Target, a thiol peroxidase from the Terrabacteria group: MSERTVAFRDTQLRVLGDALQPGDKAPEVELATGFLTKSKLLADTAGKIRLVSVVPSIDTSVCDAQTRRMNQEAANLGERVVVVTVSVDLPMAQKRWCGAAGVEHVLMLSDYLNLDFGKAYGTAVPDLGAEQRSIFVIDADDVIRYVEYVPGIGQHPNYDAALAAVRALL

Starting nanobody: QVQLQESGGGLVQPGGSLRLSCAASGSIGSDVVMGWYRQAPGKQREPVAISITEDETEYAEPVKGRFTISRDNAQNKVYLQMNSLKPEDTAVYYCWLIYENRPPQSWGQGTQVTVSS

Predicted complex (target, then binder):
């Protein structure tokens, strides 16, 4: 069994779980939208193409840029696509960030309570208490059509490839 | 690093009551949201009650009207009064402190509540 890792500064950190691949059935998870509220990733976006943007923390410069890029693209992708950002930030921190940043087109979901997304999608980095930066495209039939696990915490994802995968499903 | 110790769990019959308490040790800030969470066997951990301030509380729908959260800021304690207990309330109950908008890094041992006839 190959151990999955992600680069952080001068070290490699363990990433838990199996990597998902195109063709896999996407796992259903519940994620927080508030302290007492939650959303099902798949059931509550049924019939949509989901562009899922996973960031280690919304408060860092790369995560900020990734989420802003996804917000801009969401405005142009149409009603068949829902753009989702997942992070371990508390839901109130996500809402505060969205308000300050003017982000209006992205569904923010928090994995703070149980790390269910991180466990199911293979993004959990226990040594950081965070998610590996990643992108998933899930079609309307809940099948994974694109996945990128970004090999370094500080690296940007391949935005063009992810968006191309979304457009191929439109 | 703040450590939390939950207590007050036990075995009760349906319709009974329990009072849970949680003591925090270590240094904590003045802006603390306190709460109770629970995990039933084979289920995910879920929020039960949140105290944002002494006067501002929120409750999960299954426990509204039956459970009451309260806090003693001077002693860094939070309490959960559980009335009209049902079998579906059986779970390990965890106390949790949220300060400076940071998620917790780990959960403690919790206290077991078992509601069975």
């Amino acid at each position: 069994m190959s151990e999955r890792t992600v680069a952080f500064r001068d070290t490699q950190l363990r990433v838990l779980g199996d990597a998902l691949q195109p063709g896999d059935k996407a796992p259903e998870v519940e994620l927080a939208t508030g302290f007492l509220t939650k959303s099902k990733l798949l059931a509550d976006t049924a019939g949509k193409i989901r562009l899922v943007s996973v960031v280690p923390s919304i408060d860092t410069s790369v995560c900020d840029a990734q989420t802003r890029r996804m917000n801009q693209e969401a405005a142009n992708l149409g009603e068949r696509v829902v753009v989702v950002t997942v992070s371990v930030d508390l839901p109130m921190a996500q809402k505060r960030w969205c308000g300050a940043a003017g982000v209006e087109h992205v569904l923010m979901l928090s994995d703070y309570l149980n790390l269910d997304f991180g466990k199911a999608y293979g993004t959990a980095v226990p040594d950081l208490g965070a998610e590996q930066r990643s992108i998933f495209v899930i079609d309307a039939d809940d099948v994974i059509r694109y996945v990128e696990y970004v090999p370094g915490i500080g690296q940007h994802p391949n935005y063009d490839a992810a968006l191309a995968a979304v457009r191929a499903l439109l | 690093q703040v450590q939390l110790q939950e207590s007050g769990g036990g075995l009760v019959q349906p319709g009974g009551s329990l009072r849970l308490s949680c003591a925090a040790s270590g240094s904590i800030g003045s802006d603390v949201v306190m709460g109770w969470y629970r995990q039933a066997p084979g289920k995910q951990r879920e929020p039960v009650a949140i105290s944002i301030t002494e006067d501002e509380t929120e409750y999960a729908e299954p426990v509204k009207g039956r459970f009451t959260i309260s806090r003693d800021n001077a002693q860094n304690k939070v309490y959960l009064q559980m009335n009209s207990l049902k079998p579906e309330d059986t779970a390990v109950y965890y106390c949790w402190l949220i300060y400076e908008n940071r998620p917790p890094q780990s959960w403690g041992q919790g206290t077991q509540v078992t509601v069975s006839s």

The site combined hydrophobic loop residues of the target (F35, L36, L90, Y112 and L113), a helical stretch bearing M92, A93 and R96, and the polar N114 and D116. The nanobody's framework met target L113, N114 and D116, its CDR2 lay against target F35 and L36, and its CDR3 reached target F35, L90 and Y112. Numbering is sequential along each chain, without an antibody scheme, and residues belong to the binder unless assigned to the target.

All structures and outcomes here are predictions from a structural model, plausible but untested by experiment.

## Design 1: W96M

The CDR3 edit W96M performed about as well in silico as the starting sequence, which remained the working design. Methionine gave up the tryptophan's packing against target Y112, and P103 lost its packing on target L90. Neither contact appeared essential.

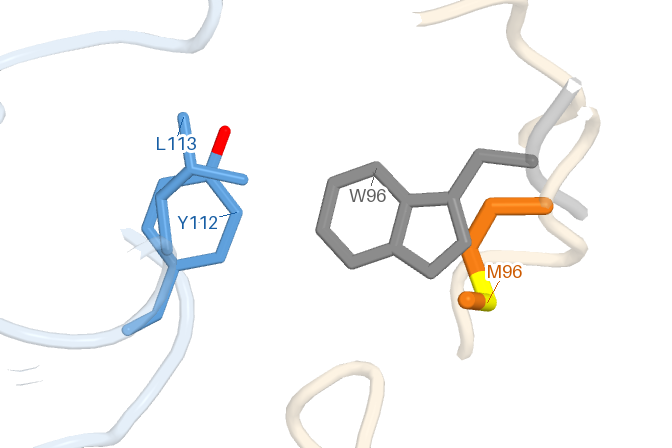
W96M beside target Y112 and L113, with the old side chain in gray, the new one in orange and target residues in blue. Each close-up shows one of several predicted models, with close polar atoms joined by dashes; the text goes by what most predictions agree on, which may be fewer bonds.

## Design 2: E58I

E58I, in CDR2, made no appreciable difference and was not kept. Both side chains rested on target L36, so matching that leucine with a fully hydrophobic partner brought no evident advantage.

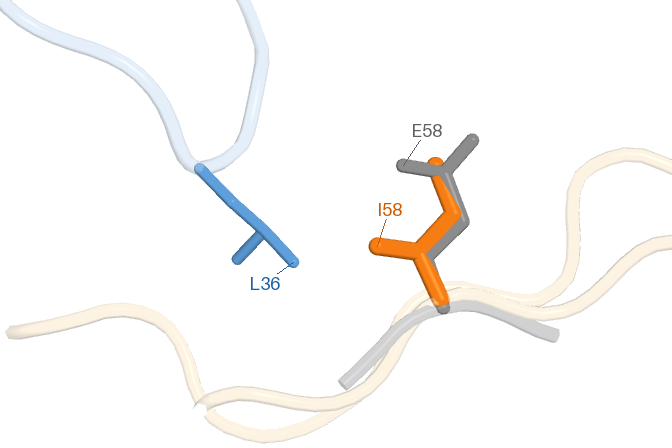
E58I next to target L36.

## Design 3: V33I and Y59H

With V33I in CDR1 and Y59H in CDR2, the nanobody outperformed the start in silico and became the working design. Valine had made no lasting contact, whereas isoleucine, one carbon larger, reached target F35. Position 59 only grazed target L36 before and after. The added hydrophobic packing was the likelier cause, although the edits were not tested apart.

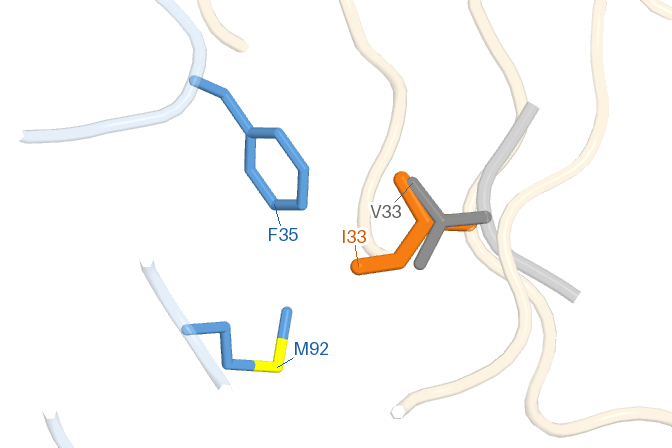
V33I with target F35 and M92.

## Design 4: I33S and I98L

Pairing I33S with the CDR3 edit I98L left performance about level, and the working design stood. Serine lost target F35, while leucine kept that ring but let go of target L90. A new contact between P103 and target Y112 may have offset the losses.

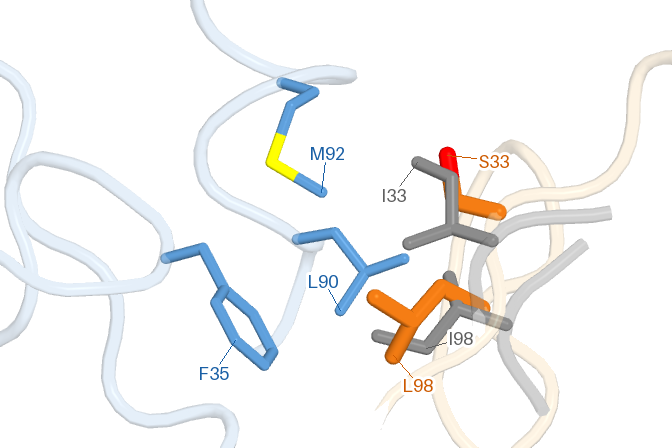
I98L and I33S near target F35, L90 and M92.

## Design 5: I50F and I98V

The combination of I50F and I98V underperformed in silico and was dropped. Both isoleucines had lain against target F35, and I98 also against target L90. The variant could not be placed reliably on the target. A rigid ring at CDR2 position 50 may have crowded the patch, but neither edit could be singled out.

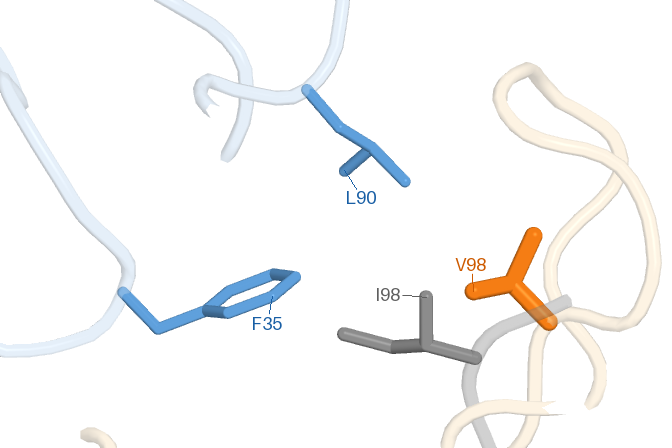
I98V with target F35 and L90.

## Design 6: E100W

On its own, E100W underperformed the working design. This CDR3 glutamate had packed against target R96 and formed a salt bridge with it, a pairing unavailable to neutral tryptophan. With the new binding geometry uncertain, lost charge and added bulk were both possible causes.

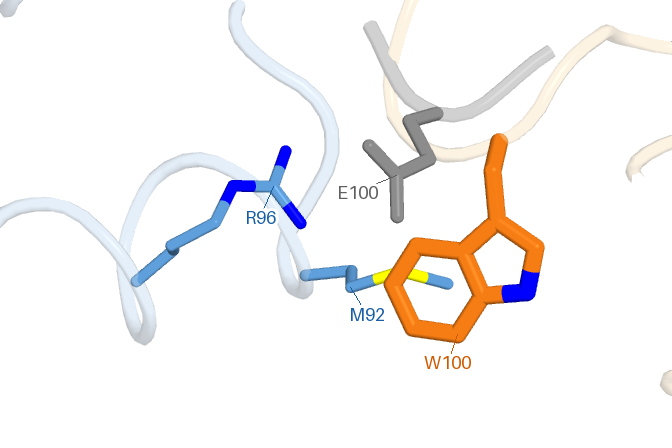
E100W near target M92 and R96, with the variant superimposed on the earlier pose.

## Design 7: I50V and N101D

Together, I50V and N101D underperformed in silico and were set aside. I50 had contacted target F35, and N101 had hydrogen-bonded to target R96. Valine offers less reach, and although aspartate can in principle pair with arginine, no dependable complex emerged to show such a pairing.

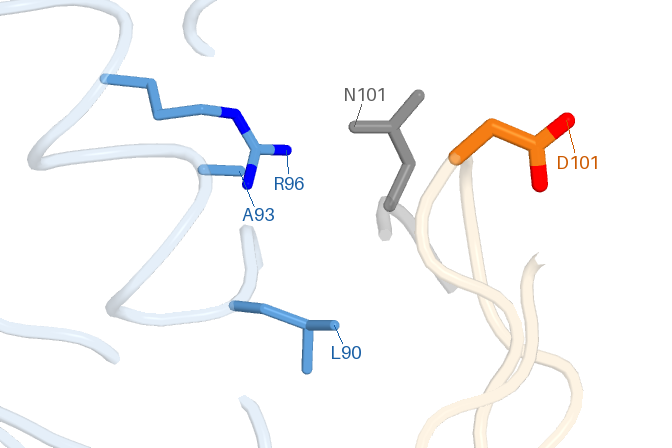
N101D alongside target L90, A93 and R96.

## Design 8: I33P, E58D and P103S

A design carrying I33P, E58D and P103S roughly matched the working design without replacing it. Proline lost the contact with target F35, and serine lost a faint one with target L90. Meanwhile D58 settled more closely on target L36 and W96 gained target L90, perhaps in compensation.

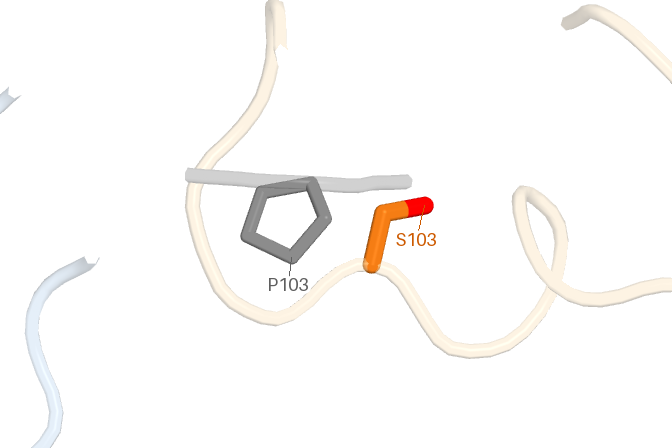
P103S, with the old binder superimposed on the new pose and no target residue near enough to draw.

## Design 9: I98Y

The single edit I98Y underperformed in silico. Isoleucine had fitted against target F35 and L90, whereas the tyrosine variant had no trustworthy placement. The space there seemed poorly suited to a large aromatic side chain.

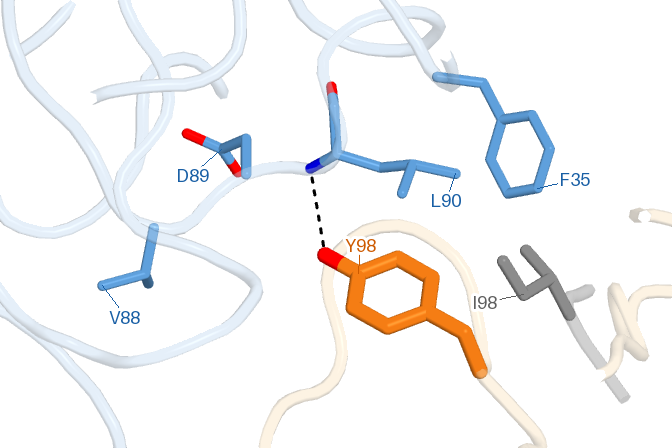
I98Y among target F35, V88, D89 and L90.

## Design 10: I98W and R102F

I98W with R102F also underperformed, and its position on the target was unresolved. R102 had only brushed target L90, while I98 had packed on both target F35 and L90. The result agreed with a size limit at position 98, though R102F may have contributed.

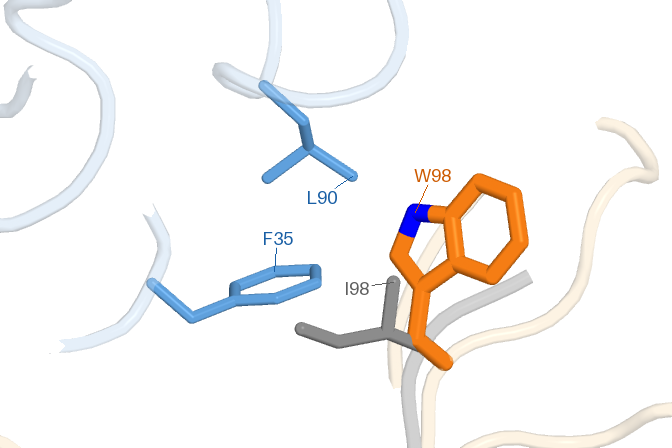
I98W by target F35 and L90, with the variant overlaid on the earlier pose.

## Design 11: E58F and E100M

Combining E58F and E100M gave a design that underperformed by a wide margin. E58 had made only a glancing contact with target L36, but E100 had supplied the salt bridge to target R96. Both charges were removed, and no credible arrangement remained to explain the size of the drop.

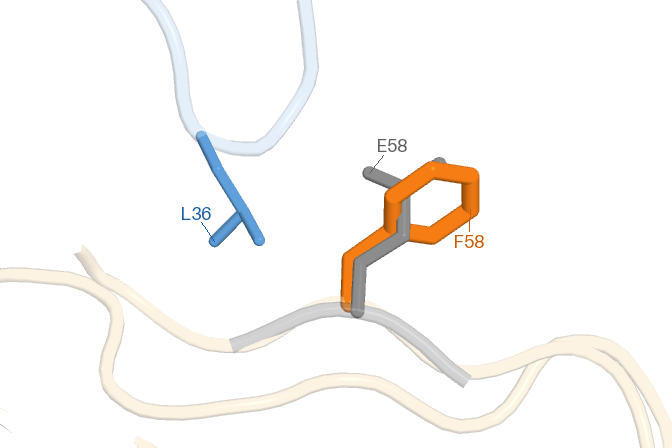
E58F beside target L36, with the variant set onto the earlier pose.

## Design 12: I50T, E58Y and E100Q

The edits I50T, E58Y and E100Q underperformed heavily in silico. They put a polar group where I50 had met target F35, a ring where E58 had skimmed target L36, and a neutral amide in place of the charge paired with target R96. Any of these could have mattered, and the new contacts could not be established.

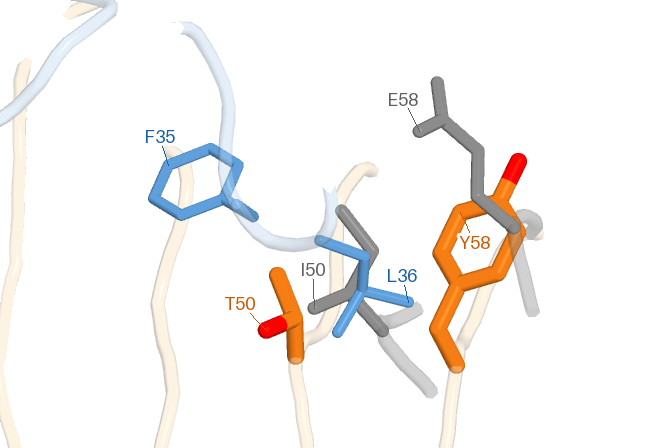
I50T and E58Y with target F35 and L36.

## Design 13: I98A

I98A outperformed the working design in silico and was carried forward. Alanine gave up target F35 and scarcely reached target L90, and Q44 stopped packing on target N114. In exchange, I52 and E100 packed against target M92, and Q105 hydrogen-bonded to the backbone of target Y112. The small side chain probably let neighbouring parts of the binder settle onto the target.

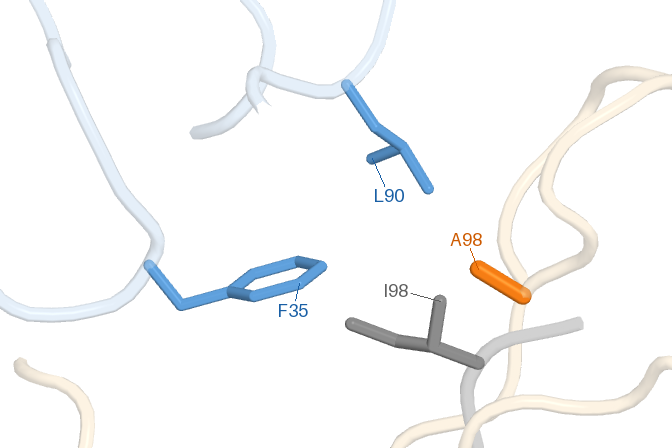
I98A next to target F35 and L90.

## Design 14: I50F, H59F and N101W

With I50F, H59F and N101W, the nanobody greatly underperformed the new working design and had no convincing bound position. Of the replaced residues, only I50 had been firmly engaged, on target F35. H59 had grazed target L36, and N101 by now had no stable contact. Crowding by the added rings was a plausible explanation.

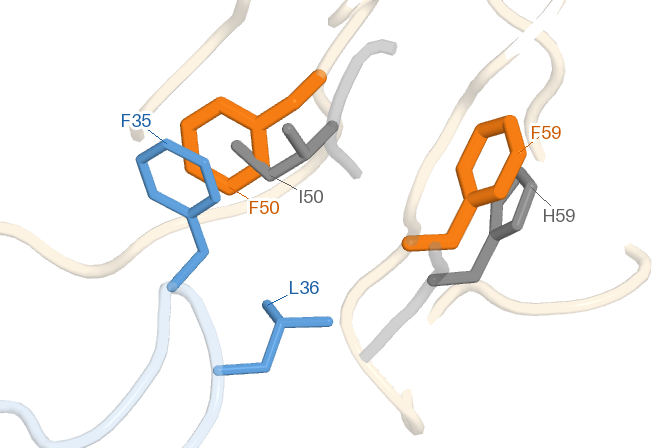
I50F and H59F near target F35 and L36.

## Design 15: I33L, I52V and N101M

The set I33L, I52V and N101M underperformed sharply in silico. I33 and I52 had each spanned target F35 and M92, while N101 had lacked a steady partner. The variant could not be positioned with confidence. Side-chain shape may have mattered as well as hydrophobicity, but an effect of N101M could not be excluded.

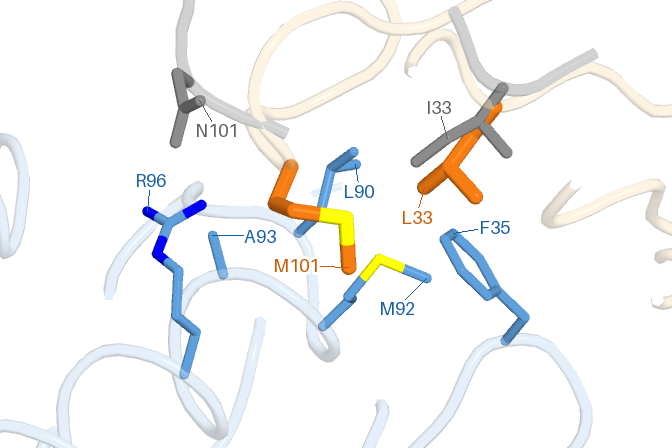
N101M and I33L around target F35, M92 and R96, with the variant overlaid on the earlier pose.

## Design 16: V32D

V32D, in CDR1, underperformed the working design. Neither valine nor aspartate held a target contact, so the effect appeared indirect. N101 gained packing on target A93, but E100 lost both target M92 and its salt bridge to target R96.

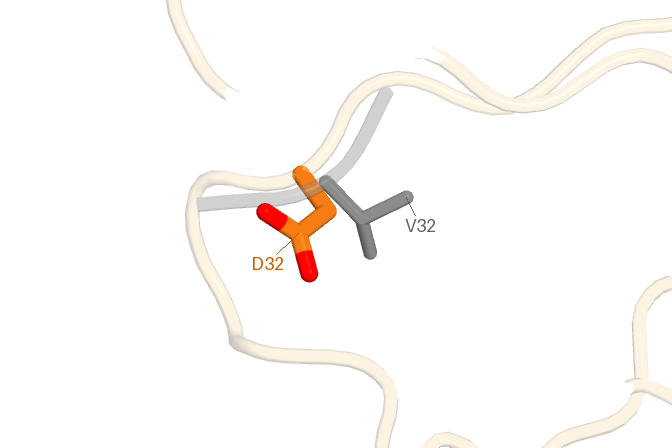
V32D, with no target residue close enough to show.

## Design 17: I50L, H59F and E100Y

Introduced together, I50L, H59F and E100Y underperformed in silico and were not retained. Leucine still lay on target F35, and position 59 still brushed target L36. Tyrosine packed against target M92, A93 and R96, hydrogen-bonding to that arginine and to the methionine's backbone. However, the salt bridge disappeared and I33 left target F35, losses that may have outweighed the new contacts.

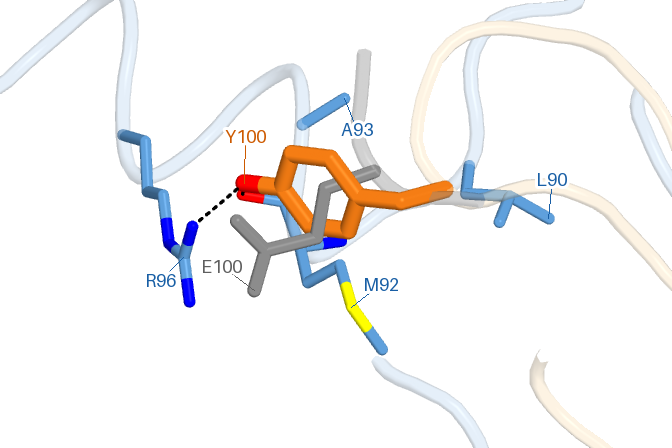
E100Y among target L90, M92, A93 and R96.

## Design 18: V32D, W96V and E100V

V32D, W96V and E100V together far outperformed the working design in silico and replaced it. D32 made no steady contact, V96 exchanged the tryptophan's packing on target F35 for a light touch on target L90, and V100 merely grazed target R96, without the salt bridge or the packing on target M92.

The binder shifted on the target. D31 gained a backbone hydrogen bond to target R96, and I33 moved from target F35 onto L90 and A93. Q105 lost its bond to target Y112, and W107 left target L113. Since V32D alone had underperformed, the gain probably arose from a reseating that needed one or both valines.

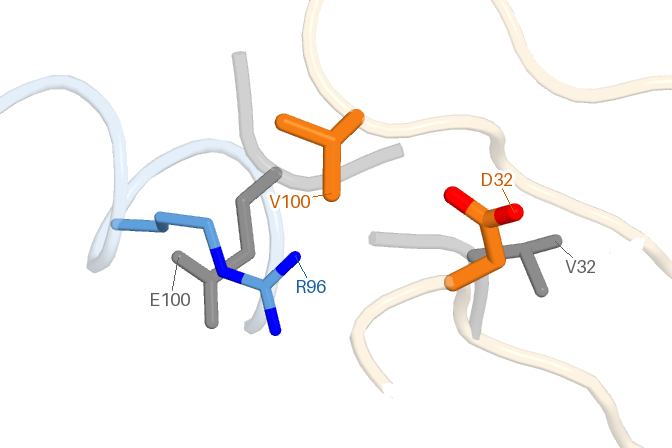
E100V and V32D with target R96, the old binder superimposed on the new pose.

## The final design

Design 18 was the best overall: QVQLQESGGGLVQPGGSLRLSCAASGSIGSDDIMGWYRQAPGKQREPVAISITEDETEHAEPVKGRFTISRDNAQNKVYLQMNSLKPEDTAVYYCVLAYVNRPPQSWGQGTQVTVSS

It carried V32D, V33I, Y59H, W96V, I98A and E100V and far outperformed the start in silico, with a moderately confident predicted interface.

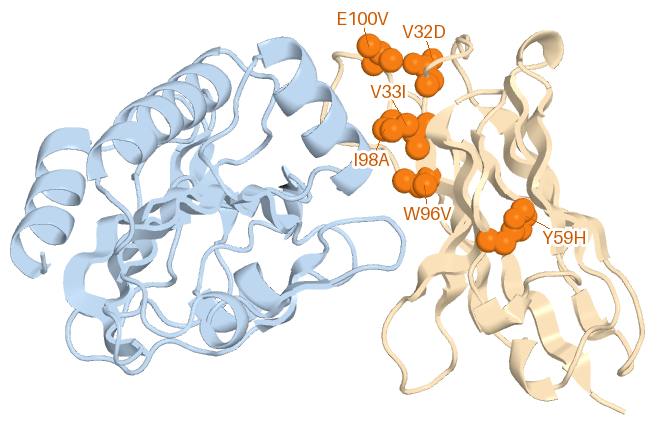
The whole final complex, with the target in pale blue, the binder in pale orange and side chains that differ from the start as orange spheres.

The predictions favored branched aliphatic side chains on the target's hydrophobic patch: I33 on target L90, M92 and A93, I50 on target F35 and M92, and I52 on target M92. The framework added nonpolar rings, with Y37 on target F35, Y112 and L113, P47 on target F35 and L36, and W107 on target Y112. Hydrogen bonds joined Q44 to target D116, Y37 to target Y112, and Q105 to the backbone of target V88 and L90, while backbone bonds linked R45 to target N114 and D31 to target R96.

In CDR3, the predictions favored alanine at 98, and valines at 96 and 100 as tested alongside D32. Outside that shifted arrangement, every design that removed the E100 salt bridge underperformed. They disfavored aromatic residues at 98 and 100, and every design that replaced I50, although that position was never edited alone.